Designing an antibody against redox-active disulfide protein 2

The target is bacterial redox-active disulfide protein 2: MLIEVFGPGCAKCETLLRNAKAAVEQSGGDHAVVKISDYAAMAARGILSTPALAIDGQLKFQGKVASPTEILDLIKA

The starting antibody Fv, numbered sequentially along each chain, is: VH: QVQLQQSGPELVRPGVSVKISCKGSGYTFTRGVIHWVKQSHAESLEWIGVIILINGKANYNQKFKDKATMTVDISSSTAYLELARLTSEDSAIYYCARTDTTSIYISYWGQGTLVTVSS VL: DIVMTQTPKFLLVSAGDKVTITCKASQSIYKYLTWYQQKPGQSPKLLIYYASNRYTGVPDRFTGSGYGTDFTFTISTVQAEDLAVYFCQQLFHGPPTFGGGTKVEIK

This is the structural model for those sequences.
Amino acid sequence: MLIEVFGPGCAKCETLLRNAKAAVEQSGGDHAVVKISDYAAMAARGILSTPALAIDGQLKFQGKVASPTEILDLIKA
Amino acid sequence: QVQLQQSGPELVRPGVSVKISCKGSGYTFTRGVIHWVKQSHAESLEWIGVIILINGKANYNQKFKDKATMTVDISSSTAYLELARLTSEDSAIYYCARTDTTSIYISYWGQGTLVTVSS
Amino acid sequence: DIVMTQTPKFLLVSAGDKVTITCKASQSIYKYLTWYQQKPGQSPKLLIYYASNRYTGVPDRFTGSGYGTDFTFTISTVQAEDLAVYFCQQLFHGPPTFGGGTKVEIK
């Protein structure tokens, strides 16, 4: 899976990135985490508020920081 | 089914402005964004910008920031592209295209609006 | 801006042939690459997203692959209705940018 973390580098954005990496590590699967911080790229994808997370092109949430457990549940869904 | 219907062709003189419409149907209009794309000839596509439909905030390709203005009218489910101070280099087909909030890739394209700038 | 270099510019093939089109990105775009088909007189249509995912209703003969900078689009057994211009597009960074297109003609 490709896990996308959207944010311009704020504290909440870095926390979500760490939580996403932790969830991927806990999953044991072959997943990648990519941070996207470019404003034009985020706007082109319709991101209204950061931090945001998408999995395989599907926006899961925006404007909040999910825990590693919540992200792991989204990966397994 | 999702549809994007654009306004008809425009024949205009240099120096004037044109406003192209893109009306959405078959979905909740405020979900997602509308992209605008210029096609100058069969093999030349350029991204103009994107407008977030729920709040009307726009992000422009720097190349087009002084040429294009994107707006949205939620009540009529219509996005607009206005092109200012037209020259012959603005003659092209202009497309609106859409993503939705569950997917971040462009899924739907309007039929295009031909703009011809002639003296 | 990320430059997308698409090759070849033109293919003349017979029905049943395999078509292969490549796009190279000027920097890594991971798998943020989309392929579109534009038939004569029509708007572009989405075929492949995220380098390899076939959009709903797209026939199995259309496939994509790649990661990083080098991407490939294939039509396994080309059909007459596949006459079109094909474009790649990156959606990773800066303004989304398109490849220069590949015109596929069927003889």
């Amino acid at each position: 899976m490709l896990i996308e973390v959207f944010g311009p580098g704020c504290a909440k954005c870095e926390t979500l990135l760490r939580n996403a990496k932790a969830a991927v590590e806990q999953s044991g699967g072959d997943h990648a985490v990519v941070k996207i911080s470019d404003y034009a790229a985020m706007a082109a994808r319709g991101i209204l508020s950061t931090p945001a997370l998408a999995i395989d092109g599907q926006l899961k949430f925006q404007g909040k920081v999910a825990s590693p457990t919540e992200i792991l549940d989204l990966i397994k869904a | 089914q999702v549809q994007l219907q654009q306004s008809g062709p425009e024949l205009v003189r240099p120096g004037v402005s044109v406003k192209i419409s893109c009306k959405g149907s078959g979905y909740t209009f405020t979900r997602g964004v509308i992209h605008w794309v210029k096609q100058s000839h069969a093999e030349s596509l350029e991204w103009i910008g994107v407008i977030i439909l729920i709040n009307g905030k726009a992000n422009y390709n720097q190349k087009f920031k002084d040429k294009a203005t994107m707006t949205v009218d939620i009540s009529s489910s219509t996005a607009y592209l206005e092109l200012a101070r037209l020259t012959s280099e603005d003659s092209a087909i202009y497309y609106c295209a859409r993503t939705d909030t569950t997917s971040i890739y462009i899924s739907y394209w309007g039929q295009g609006t031909l703009v011809t700038v002639s003296s | 801006d990320i430059v997308m270099t698409q090759t070849p510019k033109f293919l003349l093939v017979s029905a049943g042939d395999k078509v292969t089109i490549t796009c190279k990105a000027s920097q890594s775009i991971y798998k943020y690459l989309t392929w579109y088909q534009q038939k004569p007189g029509q708007s572009p249509k989405l075929l492949i997203y995220y380098a390899s995912n076939r959009y709903t209703g797209v026939p199995d003969r259309f496939t994509g692959s790649g990661y990083g900078t080098d991407f490939t689009f294939t039509i396994s057994t080309v059909q007459a209705e596949d006459l079109a211009v094909y474009f790649c597009q990156q959606l990773f960074h800066g303004p989304p940018t398109f490849g220069g297109g590949t015109k596929v003609e069927i003889k």

Every structure and binding outcome here comes from computer prediction, and none has been measured in the laboratory.

Candidate 1. Heavy-chain V50T weakens the modelled interaction relative to the starting design, our template. The valine rests against A43 and A44 in a target helix, while the threonine version finds no reliable pose. The side chains are similar in shape, so these alanines probably prefer a methyl to a hydroxyl.

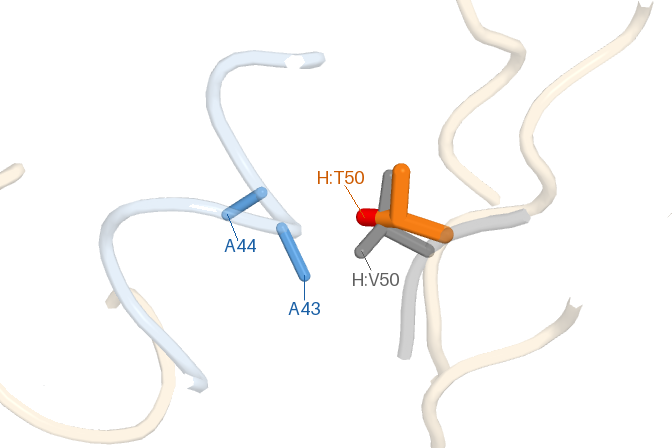
Heavy-chain V50T beside target A43 and A44, with the old side chain gray, the new one orange and target residues blue. In every panel, a dashed line is a polar contact in that particular model; a bond that most other predictions lack is treated as absent in the text.

Candidate 2. Heavy-chain I52L + light-chain F92L scores below the template. In CDR-H2, I52 lies against target L48; in CDR-L3, F92 grazes target V34, I36, A41 and R45. The replacements remain hydrophobic, but the placement of the antibody becomes uncertain, and we cannot tell which edit is responsible.

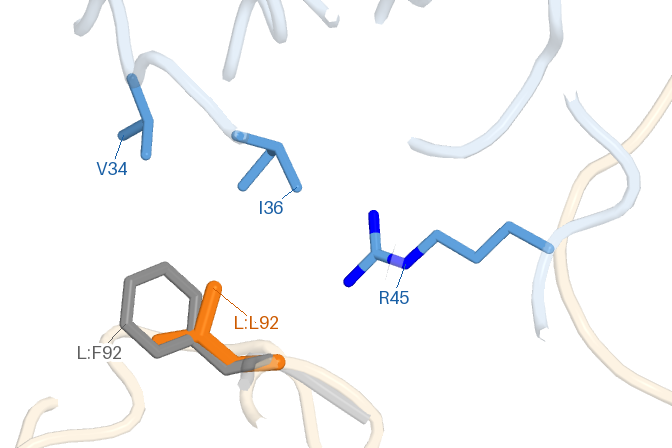
Light-chain F92L with target V34, I36 and R45.

Candidate 3. With heavy-chain V50F + Y105W, predicted binding is weaker. V50 sits on target A43 and A44, and Y105, in CDR-H3, only brushes target G57. Both side chains grow, so crowding is plausible, but there is no dependable pose to check that against.

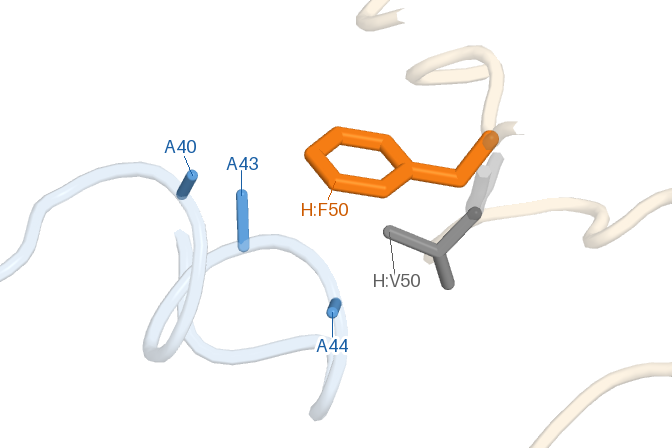
Heavy-chain V50F with target A40, A43 and A44.

Candidate 4. Heavy-chain T99V + I104T makes the modelled interaction much stronger. In CDR-H3, position 99 goes from no steady contact to lightly touching target A44, R45 and G46. I104 packed against target R45 and G57, with a backbone hydrogen bond to G57. T104 still packs on R45, now hydrogen-bonds to it through both backbone and side chain, and also bonds to the G57 backbone. Elsewhere, light-chain F92 settles onto target V34 and I36, while heavy-chain I54 leaves target L48. The added polar contacts may explain the gain, but the edits share the credit. This becomes the template.

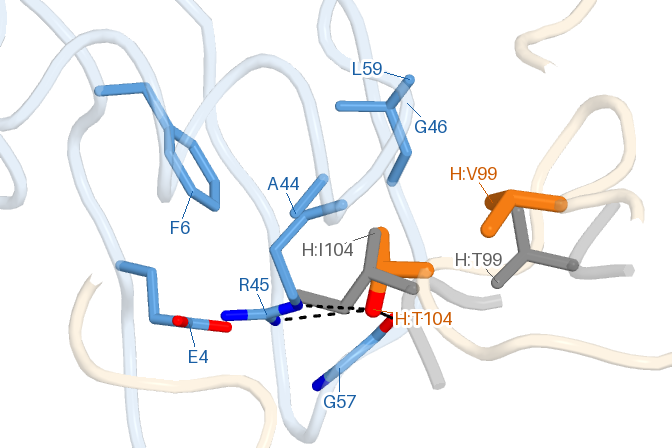
Heavy-chain T99V + I104T with target E4, F6, A44, R45, G46, G57 and L59.

Candidate 5. Heavy-chain S103T scores far below the template. The serine skims target R45, and the threonine skims R45 and G57. Next door, heavy-chain T104 loses its hydrogen bond to the G57 backbone, and light-chain K31 loses a salt bridge to target D56. A branched side chain may shift the loop, though the small change at position 103 itself hardly explains such a drop.

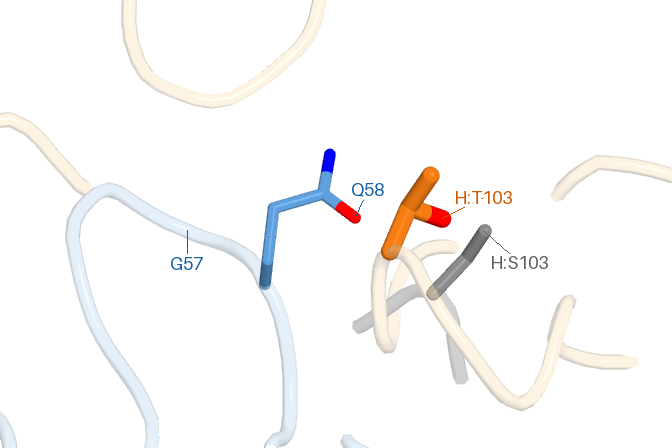
Heavy-chain S103T with target G57 and Q58.

Candidate 6. The modelled interaction gets stronger with light-chain Y32I, in CDR-L1. The tyrosine covered target L2, E4 and R45 and hydrogen-bonded to E4; the isoleucine only packs against E4. Light-chain K31 also loses its salt bridge. However, heavy-chain T104 reaches target L59, heavy-chain Y105 meets R45, and light-chain Y50 bonds to the L2 backbone. Perhaps the smaller side chain lets these residues settle. We carry the edit forward.

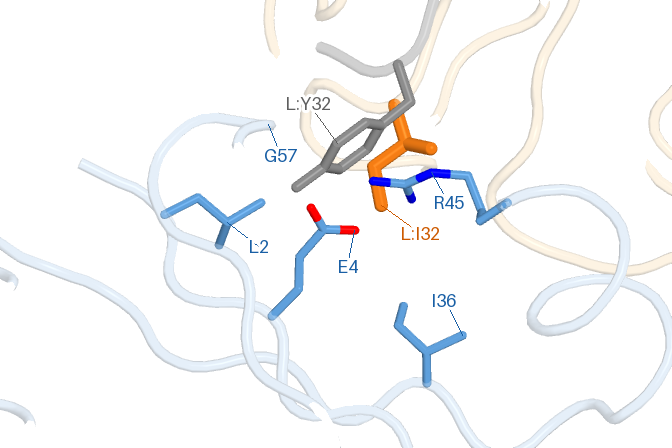
Light-chain Y32I with target L2, E4, I36, R45 and G57.

Candidate 7. Heavy-chain R31Y scores about level with the template. Arginine and tyrosine alike only graze target L48, so this CDR-H1 position seems too peripheral for the swap to matter. We keep the arginine.

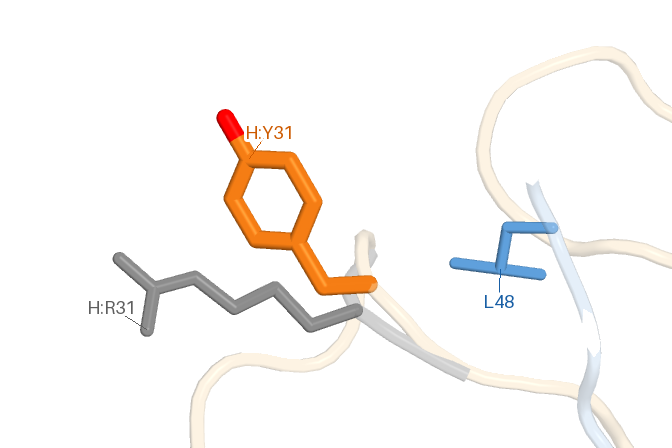
Heavy-chain R31Y with target L48.

Candidate 8. Heavy-chain V50I comes in below the template. Isoleucine lies on target A43 and A44, just as valine does. Heavy-chain I52 gains contact with target L48, while light-chain L91 loses target R45. These contacts offer no clear cause, but with the earlier edits here, the result suggests a site sensitive to size as well as polarity.

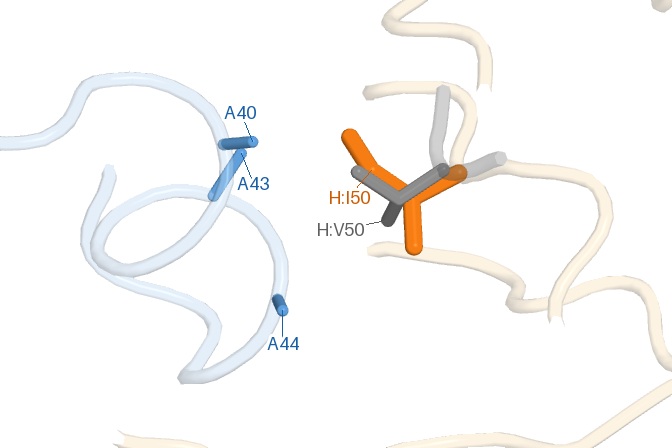
Heavy-chain V50I with target A40, A43 and A44.

Candidate 9. Light-chain L91E leaves the modelled interaction essentially unchanged. You might expect a salt bridge with target R45, but the glutamate simply packs against it, as the leucine did. Heavy-chain T104 and Y105 trade some contacts for others, and the template stays.

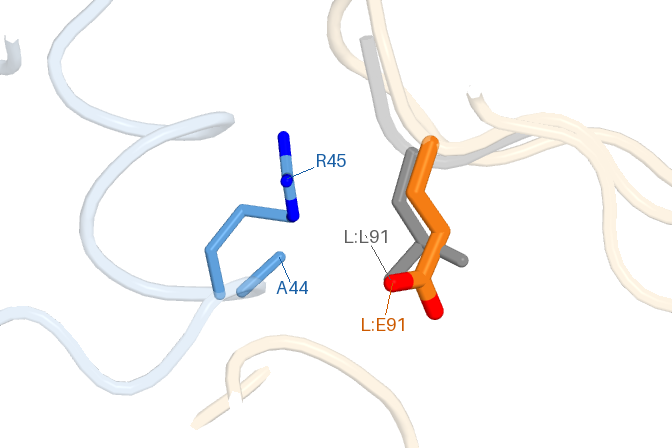
Light-chain L91E with target A44 and R45.

Candidate 10. Light-chain G94S scores above the template. This CDR-L3 glycine made a backbone hydrogen bond to target D38; the serine instead packs against A40 and A41. A small side chain probably fills space that glycine leaves open on the helix. Meanwhile, heavy-chain T104 gains contact with target F6 and a backbone-to-backbone bond with G57. This is our new template.

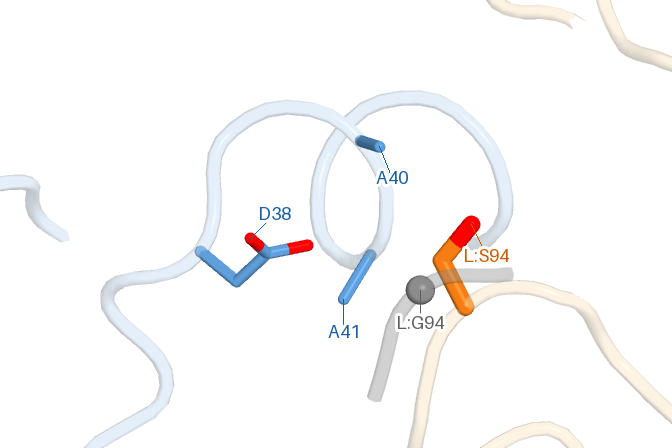
Light-chain G94S with target D38, A40 and A41.

Candidate 11. For heavy-chain S103G + light-chain P96F, the modelled interaction gets weaker. Glycine gives up the serine's light touch on target R45, G57 and L59. Phenylalanine spreads over target A40, A41 and A44, where proline only grazed A44. But heavy-chain H35 loses its hydrogen bond to the A44 backbone, and heavy-chain V33 and V50 lose G46 and A43, respectively. The ring may push the helix away, or the glycine may loosen CDR-H3.

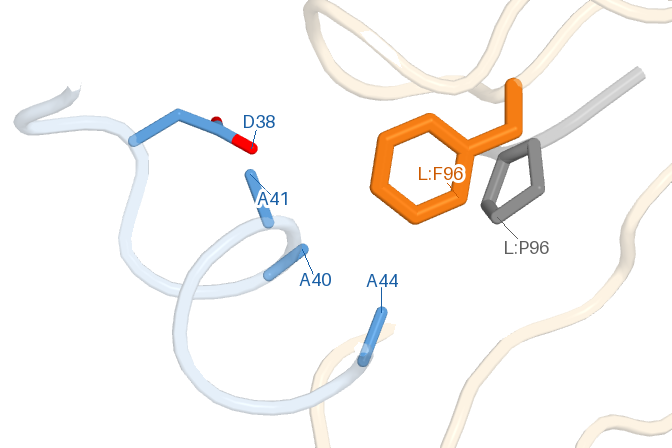
Light-chain P96F with target D38, A40, A41 and A44.

Candidate 12. Heavy-chain T104S makes predicted binding much weaker. Serine keeps the packing and hydrogen bonds with target R45, but loses the packing on F6 and L59 and the bonds to G57. Light-chain K31 also lets go of target L2 and D56. Only a methyl has been removed, so it likely both fills a hydrophobic niche and helps hold the residue in position for bonding.

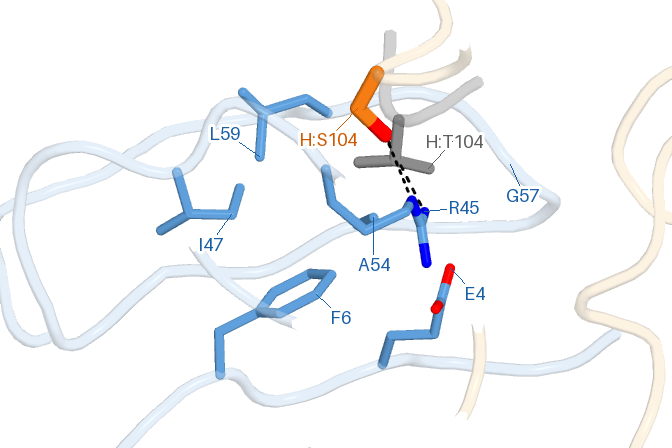
Heavy-chain T104S with target E4, F6, R45, I47, A54, G57 and L59.

Candidate 13. Light-chain Y30N falls below the template. The tyrosine spans L2 and V34 on the target's strands, whereas asparagine reaches only L2. Nearby, light-chain I32 loses the contact it has by now made with L2. A short, polar side chain seems a poor cover for this hydrophobic patch.

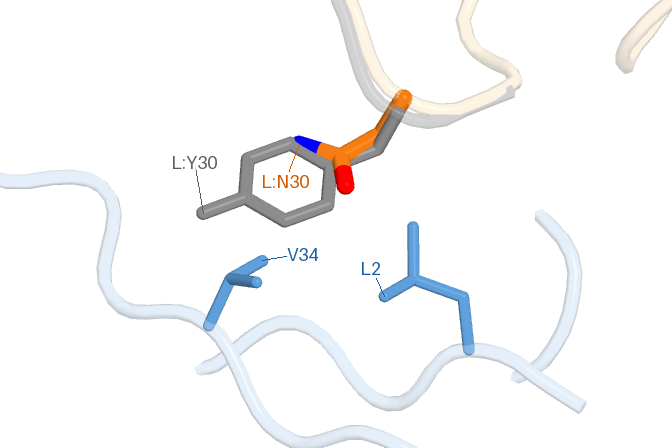
Light-chain Y30N with target L2 and V34.

Candidate 14. Heavy-chain T104F + light-chain Y50K weakens the modelled interaction. Phenylalanine keeps only the packing on target L59, without the threonine's hydrogen bonds. In CDR-L2, Y50 lay across target L2, E4, D56 and G57 and hydrogen-bonded to E4 and R45; lysine touches just G57 and Q58, forming no salt bridge. Heavy-chain T102 also swaps its backbone bond with L59 for one with Q58. Either edit could account for the decline.

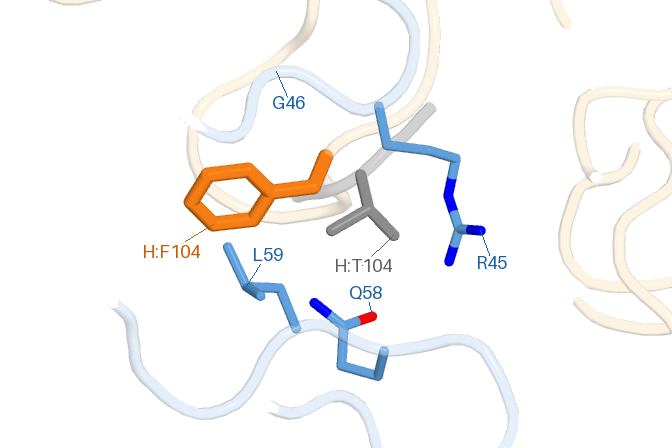
Heavy-chain T104F with target R45, G46, Q58 and L59, the old binder laid onto the new pose.

Candidate 15. Heavy-chain V50H + light-chain P96Y scores far below the template. Histidine adds target A40 to the valine's contacts with A43 and A44. Tyrosine packs on A44, which proline only brushed, and hydrogen-bonds to the backbone of A40 and A41. Yet heavy-chain V33 moves from target G46 to A43, and heavy-chain T104 loses F6 and its backbone-to-backbone bond with G57. Together, the rings may shift the antibody and disturb CDR-H3.

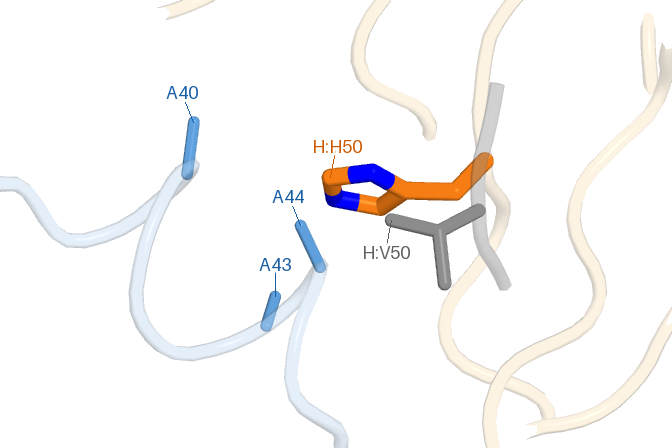
Heavy-chain V50H with target A40, A43 and A44.

The best design is therefore candidate 10, carrying heavy-chain T99V + I104T and light-chain Y32I + G94S. It scores far above the start, with a confidently predicted interface.

Its sequence is: VH: QVQLQQSGPELVRPGVSVKISCKGSGYTFTRGVIHWVKQSHAESLEWIGVIILINGKANYNQKFKDKATMTVDISSSTAYLELARLTSEDSAIYYCARVDTTSTYISYWGQGTLVTVSS VL: DIVMTQTPKFLLVSAGDKVTITCKASQSIYKILTWYQQKPGQSPKLLIYYASNRYTGVPDRFTGSGYGTDFTFTISTVQAEDLAVYFCQQLFHSPPTFGGGTKVEIK

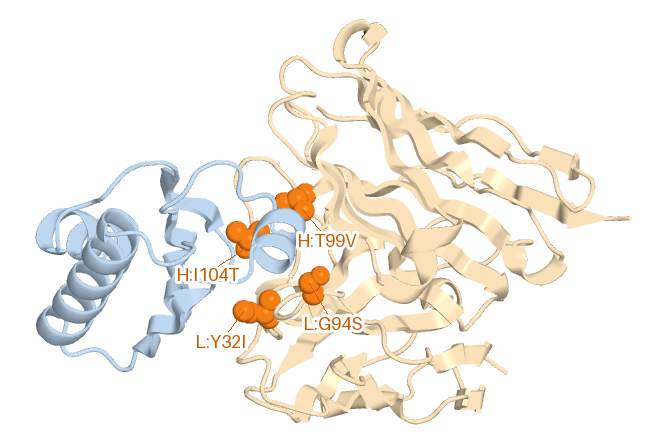
The final complex, with the target pale blue, the binder pale orange and the changed side chains as orange spheres.

So what does this target want? The predictions favor threonine at heavy-chain 104, hydrogen-bonding to target R45 and G57 while packing on F6 and L59. Around it, heavy-chain V99 meets R45, the T102 backbone pairs with L59, and position 103 does best as serine.

On the target's alanine-rich helix, they favor compact side chains: valine at heavy-chain 50 and serine at light-chain 94, with heavy-chain H35 bonding to the A44 backbone. Across target L2, E4 and V34, they favor tyrosine at light-chain 30 and the smaller isoleucine at 32. The light chain also retains Y50 bonding to target E4 and R45, K31 pairing with D56, and F92 on V34 and I36.

The predictions discourage trimming heavy-chain T104 or light-chain Y30, branching at heavy-chain 103, and making heavy-chain 50 larger or more polar. Rings at light-chain 96 also fare poorly, though they appear only alongside other edits. Finally, an opposite charge near target R45 brings no predicted gain at light-chain 91.